# Mutating an antibody Fv against a DUF6265 protein

The starting design was an antibody Fv set against the strands and loops of a DUF6265 domain-containing protein from Bacteroidota. Every structure and effect on binding here was an estimate from a prediction model, not a measurement.

Target: MKKLILIILPLLIFSCKNPAASLVVTEAEATNFDWLLGNWRRTNEQEDRETFESWSKKNKTEYHGFGYTLQNNDTIWKETINLVELNGIWRFEVAGKGETKPTVFKLTKFGKEEFICENPENEFPKLIQYYKEADNLKAMITDEEMKISFNFKKIHSLKKK

Starting design: VH: QVQLVQSGAEVRKPGASVKVSCKASGDTFSNHEISWVRQAPGQGLEWMGGIFFFDDKTNYAQAFQGRVTITANESTSTAYMELSSLRSEDTAIYYCARTVAPADFFPYWGAGTLVTVSS VL: DIQMTQSPSTLSASIGDRVTITCRASEGISGGHAWYQQKPGKAPKLLIYKENGLRSGAPSRFSGSGSGTDFTLTISSLQPDDFATYYCQQYYNSPYTFGGGTKLEIK

Co-folded model of the target and the binder:
């Protein structure tokens, strides 16, 4: 009988202790955008404008956003947003006044408190980013030429319109 | 790409009116503003007013109050500027310019429309 | 109305020079300042937005700075293509007003 099996005993010890490869997979990989929820007021804007944005959650795969800008008590900008997962792909679907066909941006990157979505066929913007910085919400829109940043603080309720 | 196509040069007598058009192309959202800026020969730029396609909300510079009317047709993506009670000092190139909402700086300009007011 | 005062009104400079153009607002403006370049027979062209945001197609030798009432456009090393008229603009409150312009001429 050969004693070549003695070399295998150390290897069997290693195979019995494979805990590093079988670590618990956390639910931290589950994507959610709950950090968006609430009512927000833009802080870095022209003196004669007020911009508000509101986010709500319909279910685990669908969030609704609503944004509008007032100038001298008139609404000059309005949009609705669906942040929706379909077939494993998150989409940022935005529609302005009277638009029944949304402009679709695909999420290309996201983390715990950020996402980036893109549509290279759109004129402006081609890229939208949202991220949280402490208690504030930040957004950035850009194309090949321009970058525009928005700062939001959380508020109790929207200004009624 | 975004293009702003303006109507051709105009000649008018004092006291008449002129209407200049600006057609936007390149599939834009209804959420944008078209502004009108004029430049008299050898002079600087002067903002006249603007319109949002969203609800046809207009905003006019005080210097043109009562003489300028800005309108829009959202279905054709066309804005119009009408200036009445023309004087010789209204001789200028009239530009249309487009913002990217929600800001009021102008990344996109038309080529301009020369309006000449002479007797 | 917010008045925009540019200086100088005319500037003669040589290729390679560092050029500075100033713009003063009659009251504080916050986040609502832009610079335009205009060549003869052409529409104005946006260079700088939000005081210091360089449009990505513009040459890196252009920079904007300033806040409150005082704003500056700088060209670090003047090139032949830079001879033009430059306008500042405020878009903080309507009416949105332009400076009188600075004509940059070859020496």
């Amino acid at each position: 009988m050969k004693k070549l099996i003695l070399i295998i005993l150390p290897l069997l010890i290693f195979s019995c202790k494979n805990p590093a490869a079988s670590l618990v997979v956390t639910e931290a990989e589950a994507t959610n955008f709950d950090w968006l929820l609430g009512n927000w007021r833009r802080t870095n804007e022209q003196e004669d404008r007020e911009t508000f944005e509101s986010w709500s959650k319909k279910n685990k795969t669908e969030y609704h956003g609503f944004g509008y800008t007032l100038q001298n008590n008139d609404t000059i900008w309005k949009e609705t947003i669906n942040l929706v997962e379909l077939n494993g792909i998150w989409r940022f679907e935005v529609a302005g006044k009277g638009e029944t066909k949304p402009t679709v941006f695909k999420l290309t990157k996201f983390g715990k408190e950020e996402f980036i979505c893109e549509n290279p066929e759109n004129e402006f913007p081609k890229l939208i980013q949202y991220y949280k910085e402490a208690d504030n919400l930040k957004a950035m829109i850009t194309d090949e030429e321009m970058k525009i940043s928005f700062n939001f603080k959380k508020i109790h309720s929207l200004k009624k319109k | 790409q975004v293009q702003l196509v303006q109507s051709g040069a105009e000649v008018r007598k004092p006291g008449a009116s002129v209407k200049v058009s600006c057609k936007a192309s390149g599939d834009t959202f209804s959420n944008h503003e078209i502004s009108w800026v004029r430049q008299a020969p050898g002079q600087g730029l002067e903002w006249m007013g603007g319109i949002f396609f969203f609800d046809d909300k207009t905003n006019y510079a005080q210097a043109f109050q009562g003489r300028v009317t800005i309108t829009a047709n959202e279905s054709t993506s066309t804005a119009y500027m009408e200036l009445s009670s023309l004087r010789s000092e209204d001789t200028a190139i009239y530009y249309c310019a487009r913002t990217v909402a929600p800001a009021d700086f102008f990344p996109y300009w038309g080529a301009g429309t020369l309006v000449t007011v002479s007797s | 109305d917010i008045q925009m005062t540019q200086s100088p009104s005319t500037l003669s400079a040589s290729i390679g020079d560092r050029v500075t153009i100033t713009c003063r607002a009659s009251e504080g403006i916050s986040g609502g300042h832009a610079w335009y370049q205009q060549k003869p027979g052409k529409a104005p062209k946006l260079l700088i937005y939000k005081e210091n945001g360089l449009r990505s197609g513009a040459p890196s030798r252009f920079s904007g700075s300033g806040s409150g009432t005082d704003f500056t456009l700088t060209i670090s090393s003047l090139q032949p293509d830079d001879f033009a008229t430059y306008y500042c603009q405020q878009y903080y409150n309507s009416p949105y007003t332009f400076g009188g312009g600075t004509k940059l001429e070859i020496k």

Numbering ran sequentially along each chain. Binder residues are marked VH or VL, and unmarked residues belong to the target.

The VH domain rested on the strand carrying I76 and W77, with its CDR-H3 against F124, M146, I148 and F150. The VL domain met the loops around E145 and E47. Each trial mutated the best design so far, called the reference.

## Trial 1: VH N31E + F52I

VH N31 lay against W77 and hydrogen-bonded to the K78 backbone, while VH F52 touched I76. The binder bearing both mutations was predicted to underperform the reference. It had no reliable pose, so the contacts offered no explanation.

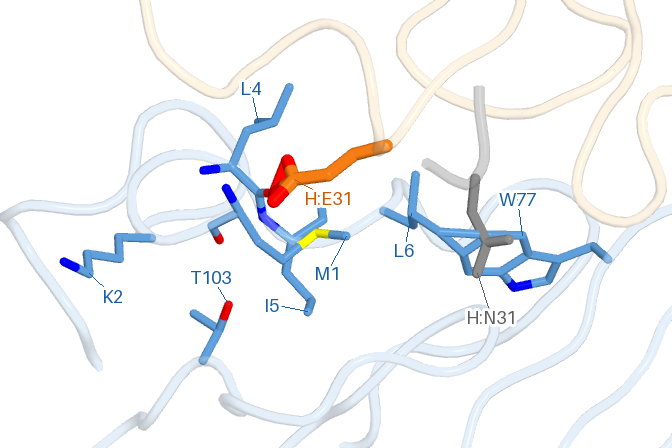
VH N31E near W77 and T103, with the old side chain gray, the new one orange and target residues blue. Here and below, any dashes link polar atoms that lie close in one sampled model; the text goes by what most predictions agree on, which may be fewer bonds.

## Trial 2: VH F54Y + R98G

VH F54 nestled among T75, I76, K78 and K97, and VH R98 had no lasting target contact. In the model, this pair appeared to impair binding. The pose was uncertain, and either the added hydroxyl or a floppier CDR-H3 could have been responsible.

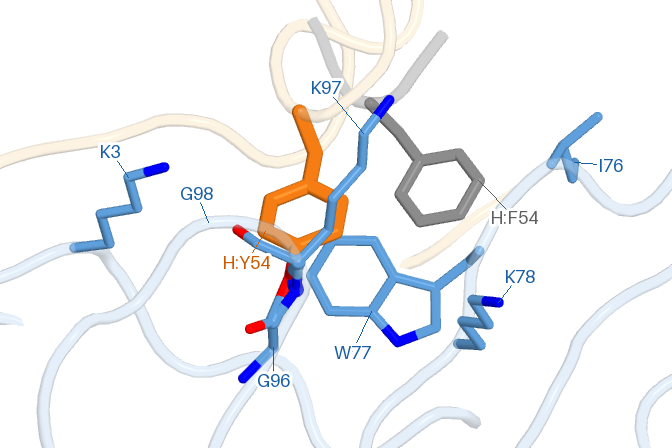
VH F54Y near I76, W77, K78 and K97.

## Trial 3: VL R55K + Y91S

VL R55 formed a salt bridge with E145, and VL Y91 made a backbone hydrogen bond to Q46. In this variant, the predicted bond with the target was weaker than in the reference. No dependable pose emerged to show why.

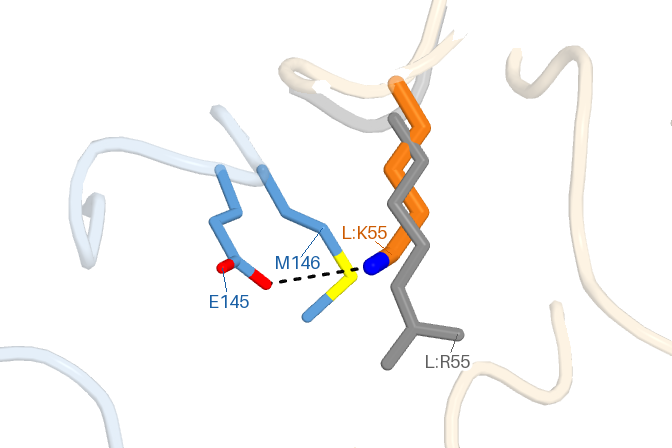
VL R55K with E145 and M146.

## Trial 4: VL R55F

Here the arginine paired with E145 was replaced on its own. The computed verdict for binding was improvement, and this became the reference. VL F55 gave up the salt bridge but lay against both E145 and M146. A ring beside methionine plausibly offered more than an exposed charge pair had.

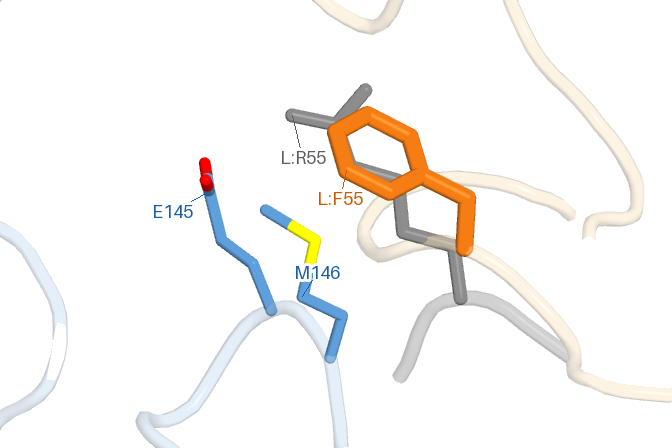
VL R55F with E145 and M146.

## Trial 5: VH F52R + P102D

VH F52 touched R49 and I76, while VH P102 sat on I148 and F150, its backbone hydrogen-bonded to R49. The thing to know about this pair was that it weakened the predicted interaction. The pose was unreliable, though charges probably suited these largely nonpolar sites poorly.

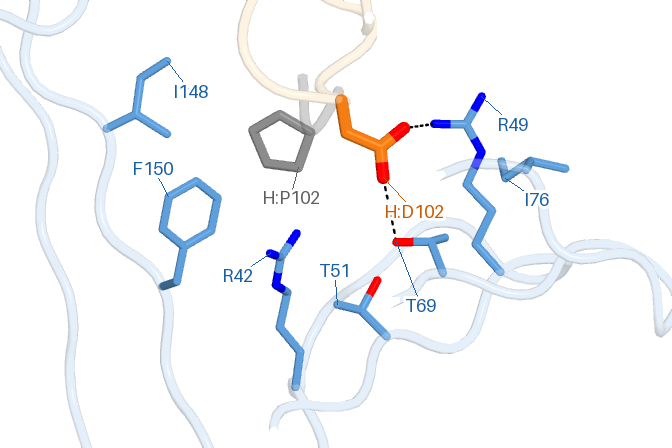
VH P102D near R49, I148 and F150.

## Trial 6: VH D27G + R98L

VH D27 only grazed K3 and E123, and VH R98 had no consistent partner. The binder bearing these mutations was predicted to fall far below the reference. It gave no trustworthy pose, and the sparse original contacts did not explain the drop.

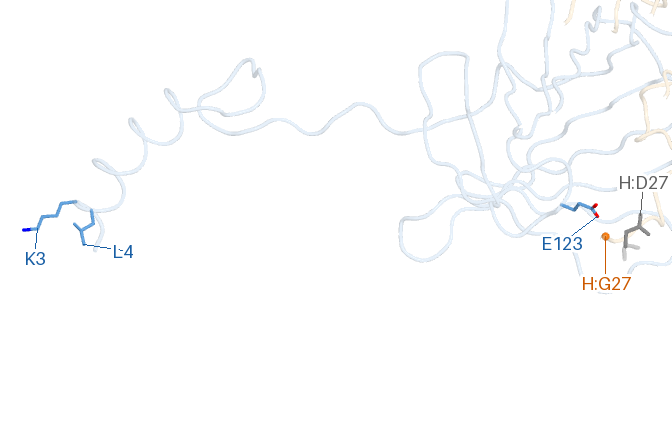
VH D27G near K3, L4 and E123.

## Trial 7: VL G32Y

VL G32, in CDR-L1, made no steady contact with the target. Tyrosine here appeared to enhance modeled binding, and it was carried forward. It hydrogen-bonded to the backbone of N44 and E45 and leaned on E45 and Q46. Although VL Y96 lost a bond to Q46, filling empty space beside this loop apparently outweighed that.

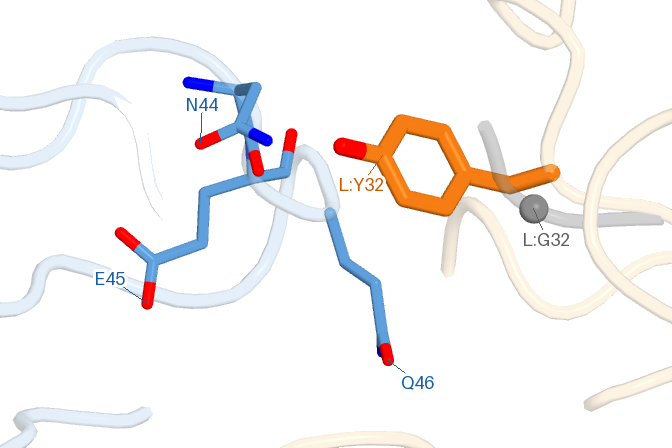
VL G32Y with N44, E45 and Q46.

## Trial 8: VH F52M + VL Y92R

VH F52 touched I76, and VL Y92 lay along Q46 and E47, bonding backbone to backbone with E47. This variant's predicted grip was weaker than the reference's. VH M52 kept I76, while VL R92 gained a salt bridge to E47 but lost the backbone bond and Q46. Elsewhere, links to K97 and E145 disappeared. The new charge pair seemingly could not cover these losses.

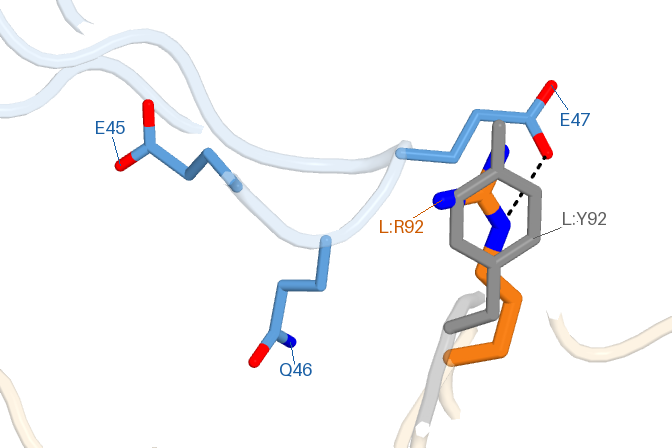
VL Y92R with E45, Q46 and E47.

## Trial 9: VL G31D + F55R

VL G31 had no regular partner, and VL F55 covered E145 and M146. The computed verdict for binding was essentially no change, so the reference stayed. VL D31 found no partner either. The restored arginine bridged to E145 and now reached M146 too, while CDR-H3 lost some contacts. Covering M146 may have mattered more than which residue did it.

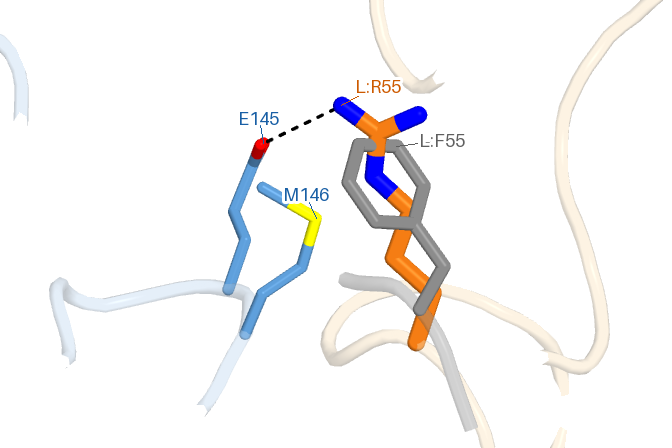
VL F55R with E145 and M146.

## Trial 10: VL Y91Q

VL Y91 rested on Q46 and held it through a backbone hydrogen bond. Glutamine was predicted to weaken the interaction. The backbone bond survived, but the packing went, as did backbone bonds from VH P102 to R49 and VH D104 to Q46. The ring probably braced Q46 and the neighboring CDR-H3.

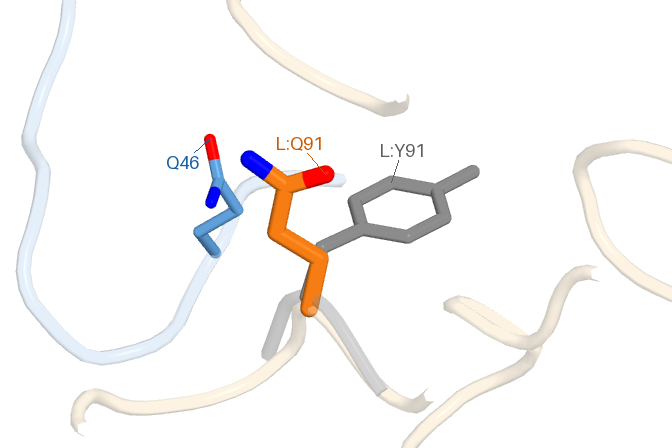
VL Y91Q with Q46.

## Trial 11: VH V100S

VH V100, in CDR-H3, sat against F124, M146 and I148. The binder bearing serine was predicted to perform like the reference and was not kept. VH S100 retained only F124, but VH A101 picked up I148, perhaps compensating.

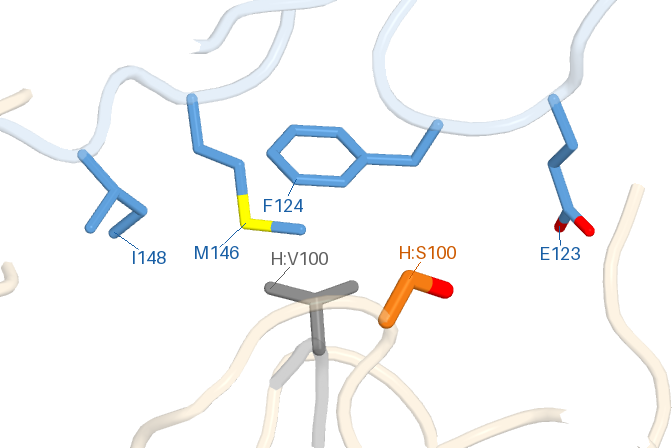
VH V100S with F124, M146 and I148.

## Trial 12: VH V100D

The same valine, on its hydrophobic patch, next became aspartate. In the model, this appeared to impair binding severely. VH D100 touched only F124, and VH V2 and VH Y108 lost E123 and M146, respectively. Since serine had been tolerated, the likely problem was a negative charge against nonpolar residues and near E123.

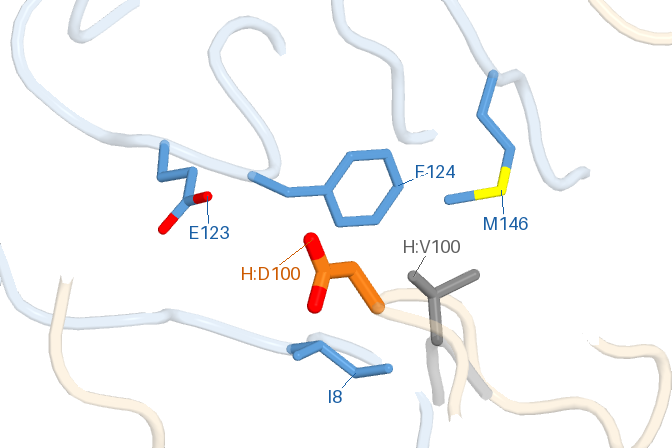
VH V100D near E123, F124 and M146, with the old binder laid onto the new pose.

## Trial 13: VL Y32K

VL Y32 lay on E45 and Q46 and bonded to the N44 and E45 backbone. With lysine, the predicted attachment was weaker than in the reference. Only the N44 bond remained at this position, and VL F55 lost E145 and M146. Despite its acidity, this spot seemed to prefer a broad ring to a positive charge.

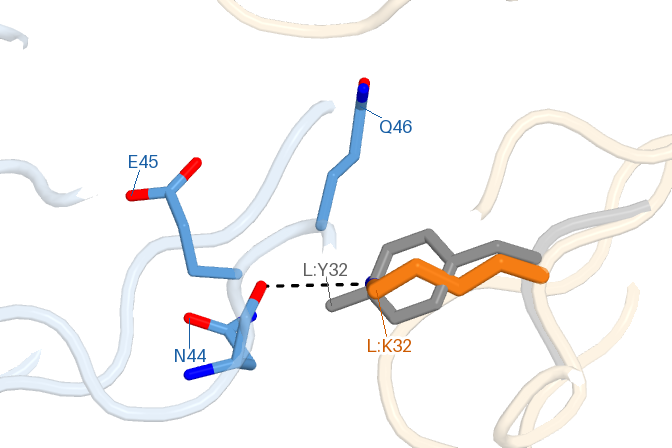
VL Y32K with N44, E45 and Q46.

## Trial 14: VH N31R + VL N93R

VH N31 touched W77, while VL N93 merely brushed E47 and D48. The computed verdict for binding was improvement, making this the new reference. VH R31 stayed on W77, and VL R93 formed a salt bridge with E47. Arginine suits both aromatic and acidic partners, so either mutation could have helped.

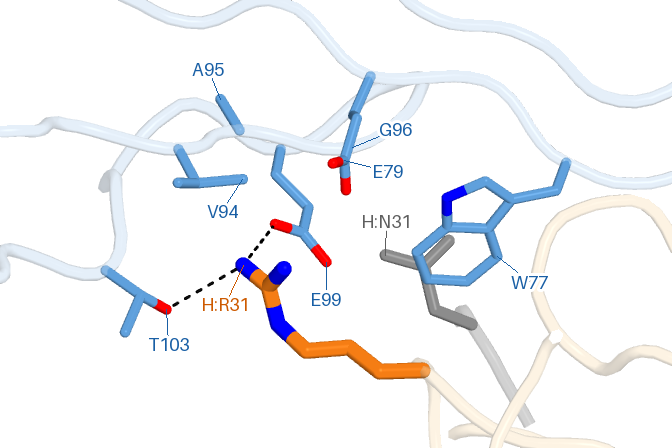
VH N31R near W77, E79 and E99.

## Trial 15: VH V100P + D104S

VH V100 contacted F124, M146 and I148, while VH D104 hydrogen-bonded to Q46 and formed a salt bridge with R49. Together, these mutations strengthened the predicted interaction and were kept. VH P100 held F124 and M146, which VH A101 now reached too, and VH S104 hydrogen-bonded to Q46 and R49. Proline may have stiffened the loop while serine preserved its polar links, but their effects were not separated.

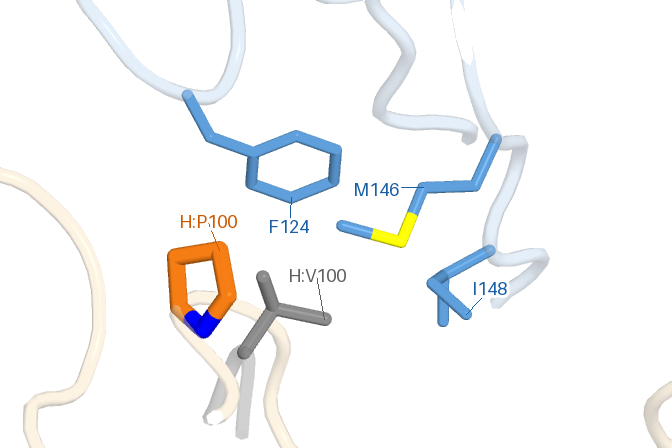
VH V100P with F124, M146 and I148.

## Trial 16: VH F52L + VL S94Y

VH F52 spanned R49 and I76, and VL S94 made a backbone hydrogen bond to D48. The binder bearing this pair was predicted to underperform the reference. VH L52 kept only I76, while VL Y94 traded D48 for packing on Q71, and VL Y96 also lost its bond to D48. Loosening the hold on D48 and R49 probably explained the decline.

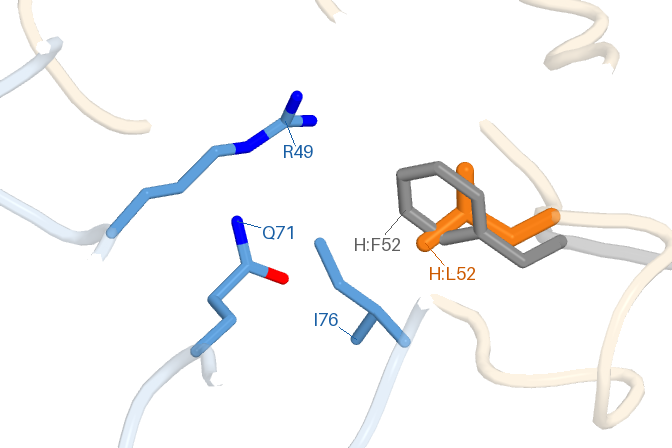
VH F52L with R49, Q71 and I76.

## The resulting design

The best design came from trial 15 and carried VH N31R + V100P + D104S and VL G32Y + R55F + N93R. Its predicted binding was far better than the start's, with a confidently modeled interface.

Final design: VH: QVQLVQSGAEVRKPGASVKVSCKASGDTFSRHEISWVRQAPGQGLEWMGGIFFFDDKTNYAQAFQGRVTITANESTSTAYMELSSLRSEDTAIYYCARTPAPASFFPYWGAGTLVTVSS VL: DIQMTQSPSTLSASIGDRVTITCRASEGISGYHAWYQQKPGKAPKLLIYKENGLFSGAPSRFSGSGSGTDFTLTISSLQPDDFATYYCQQYYRSPYTFGGGTKLEIK

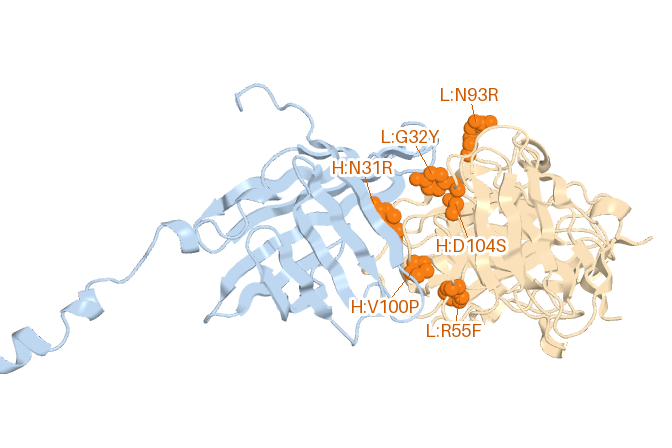
The whole final complex, with the target pale blue, the binder pale orange and side chains differing from the start as orange spheres.

## What this target wanted

The predictions favored uncharged CDR-H3 residues over F124, M146, I148 and F150, with proline accepted at VH 100 and aspartate strongly disfavored. At VL 55, they favored a side chain covering both E145 and M146, such as phenylalanine.

Along the loop from N44 to D48, they favored tyrosines at VL 32 and VL 91 over the lysine and glutamine tried there. Arginines at VL 93 and VH 31, facing E47 and W77, helped as a pair, and neutral serine at VH 104 sufficed for Q46 and R49.

The predictions also argued for keeping VH F52 on I76 and VH R98, which ended up bridging to E123. Every replacement of either fared worse, though always alongside another mutation. Above all, they discouraged giving up close packing merely to put a positive charge near an acidic residue.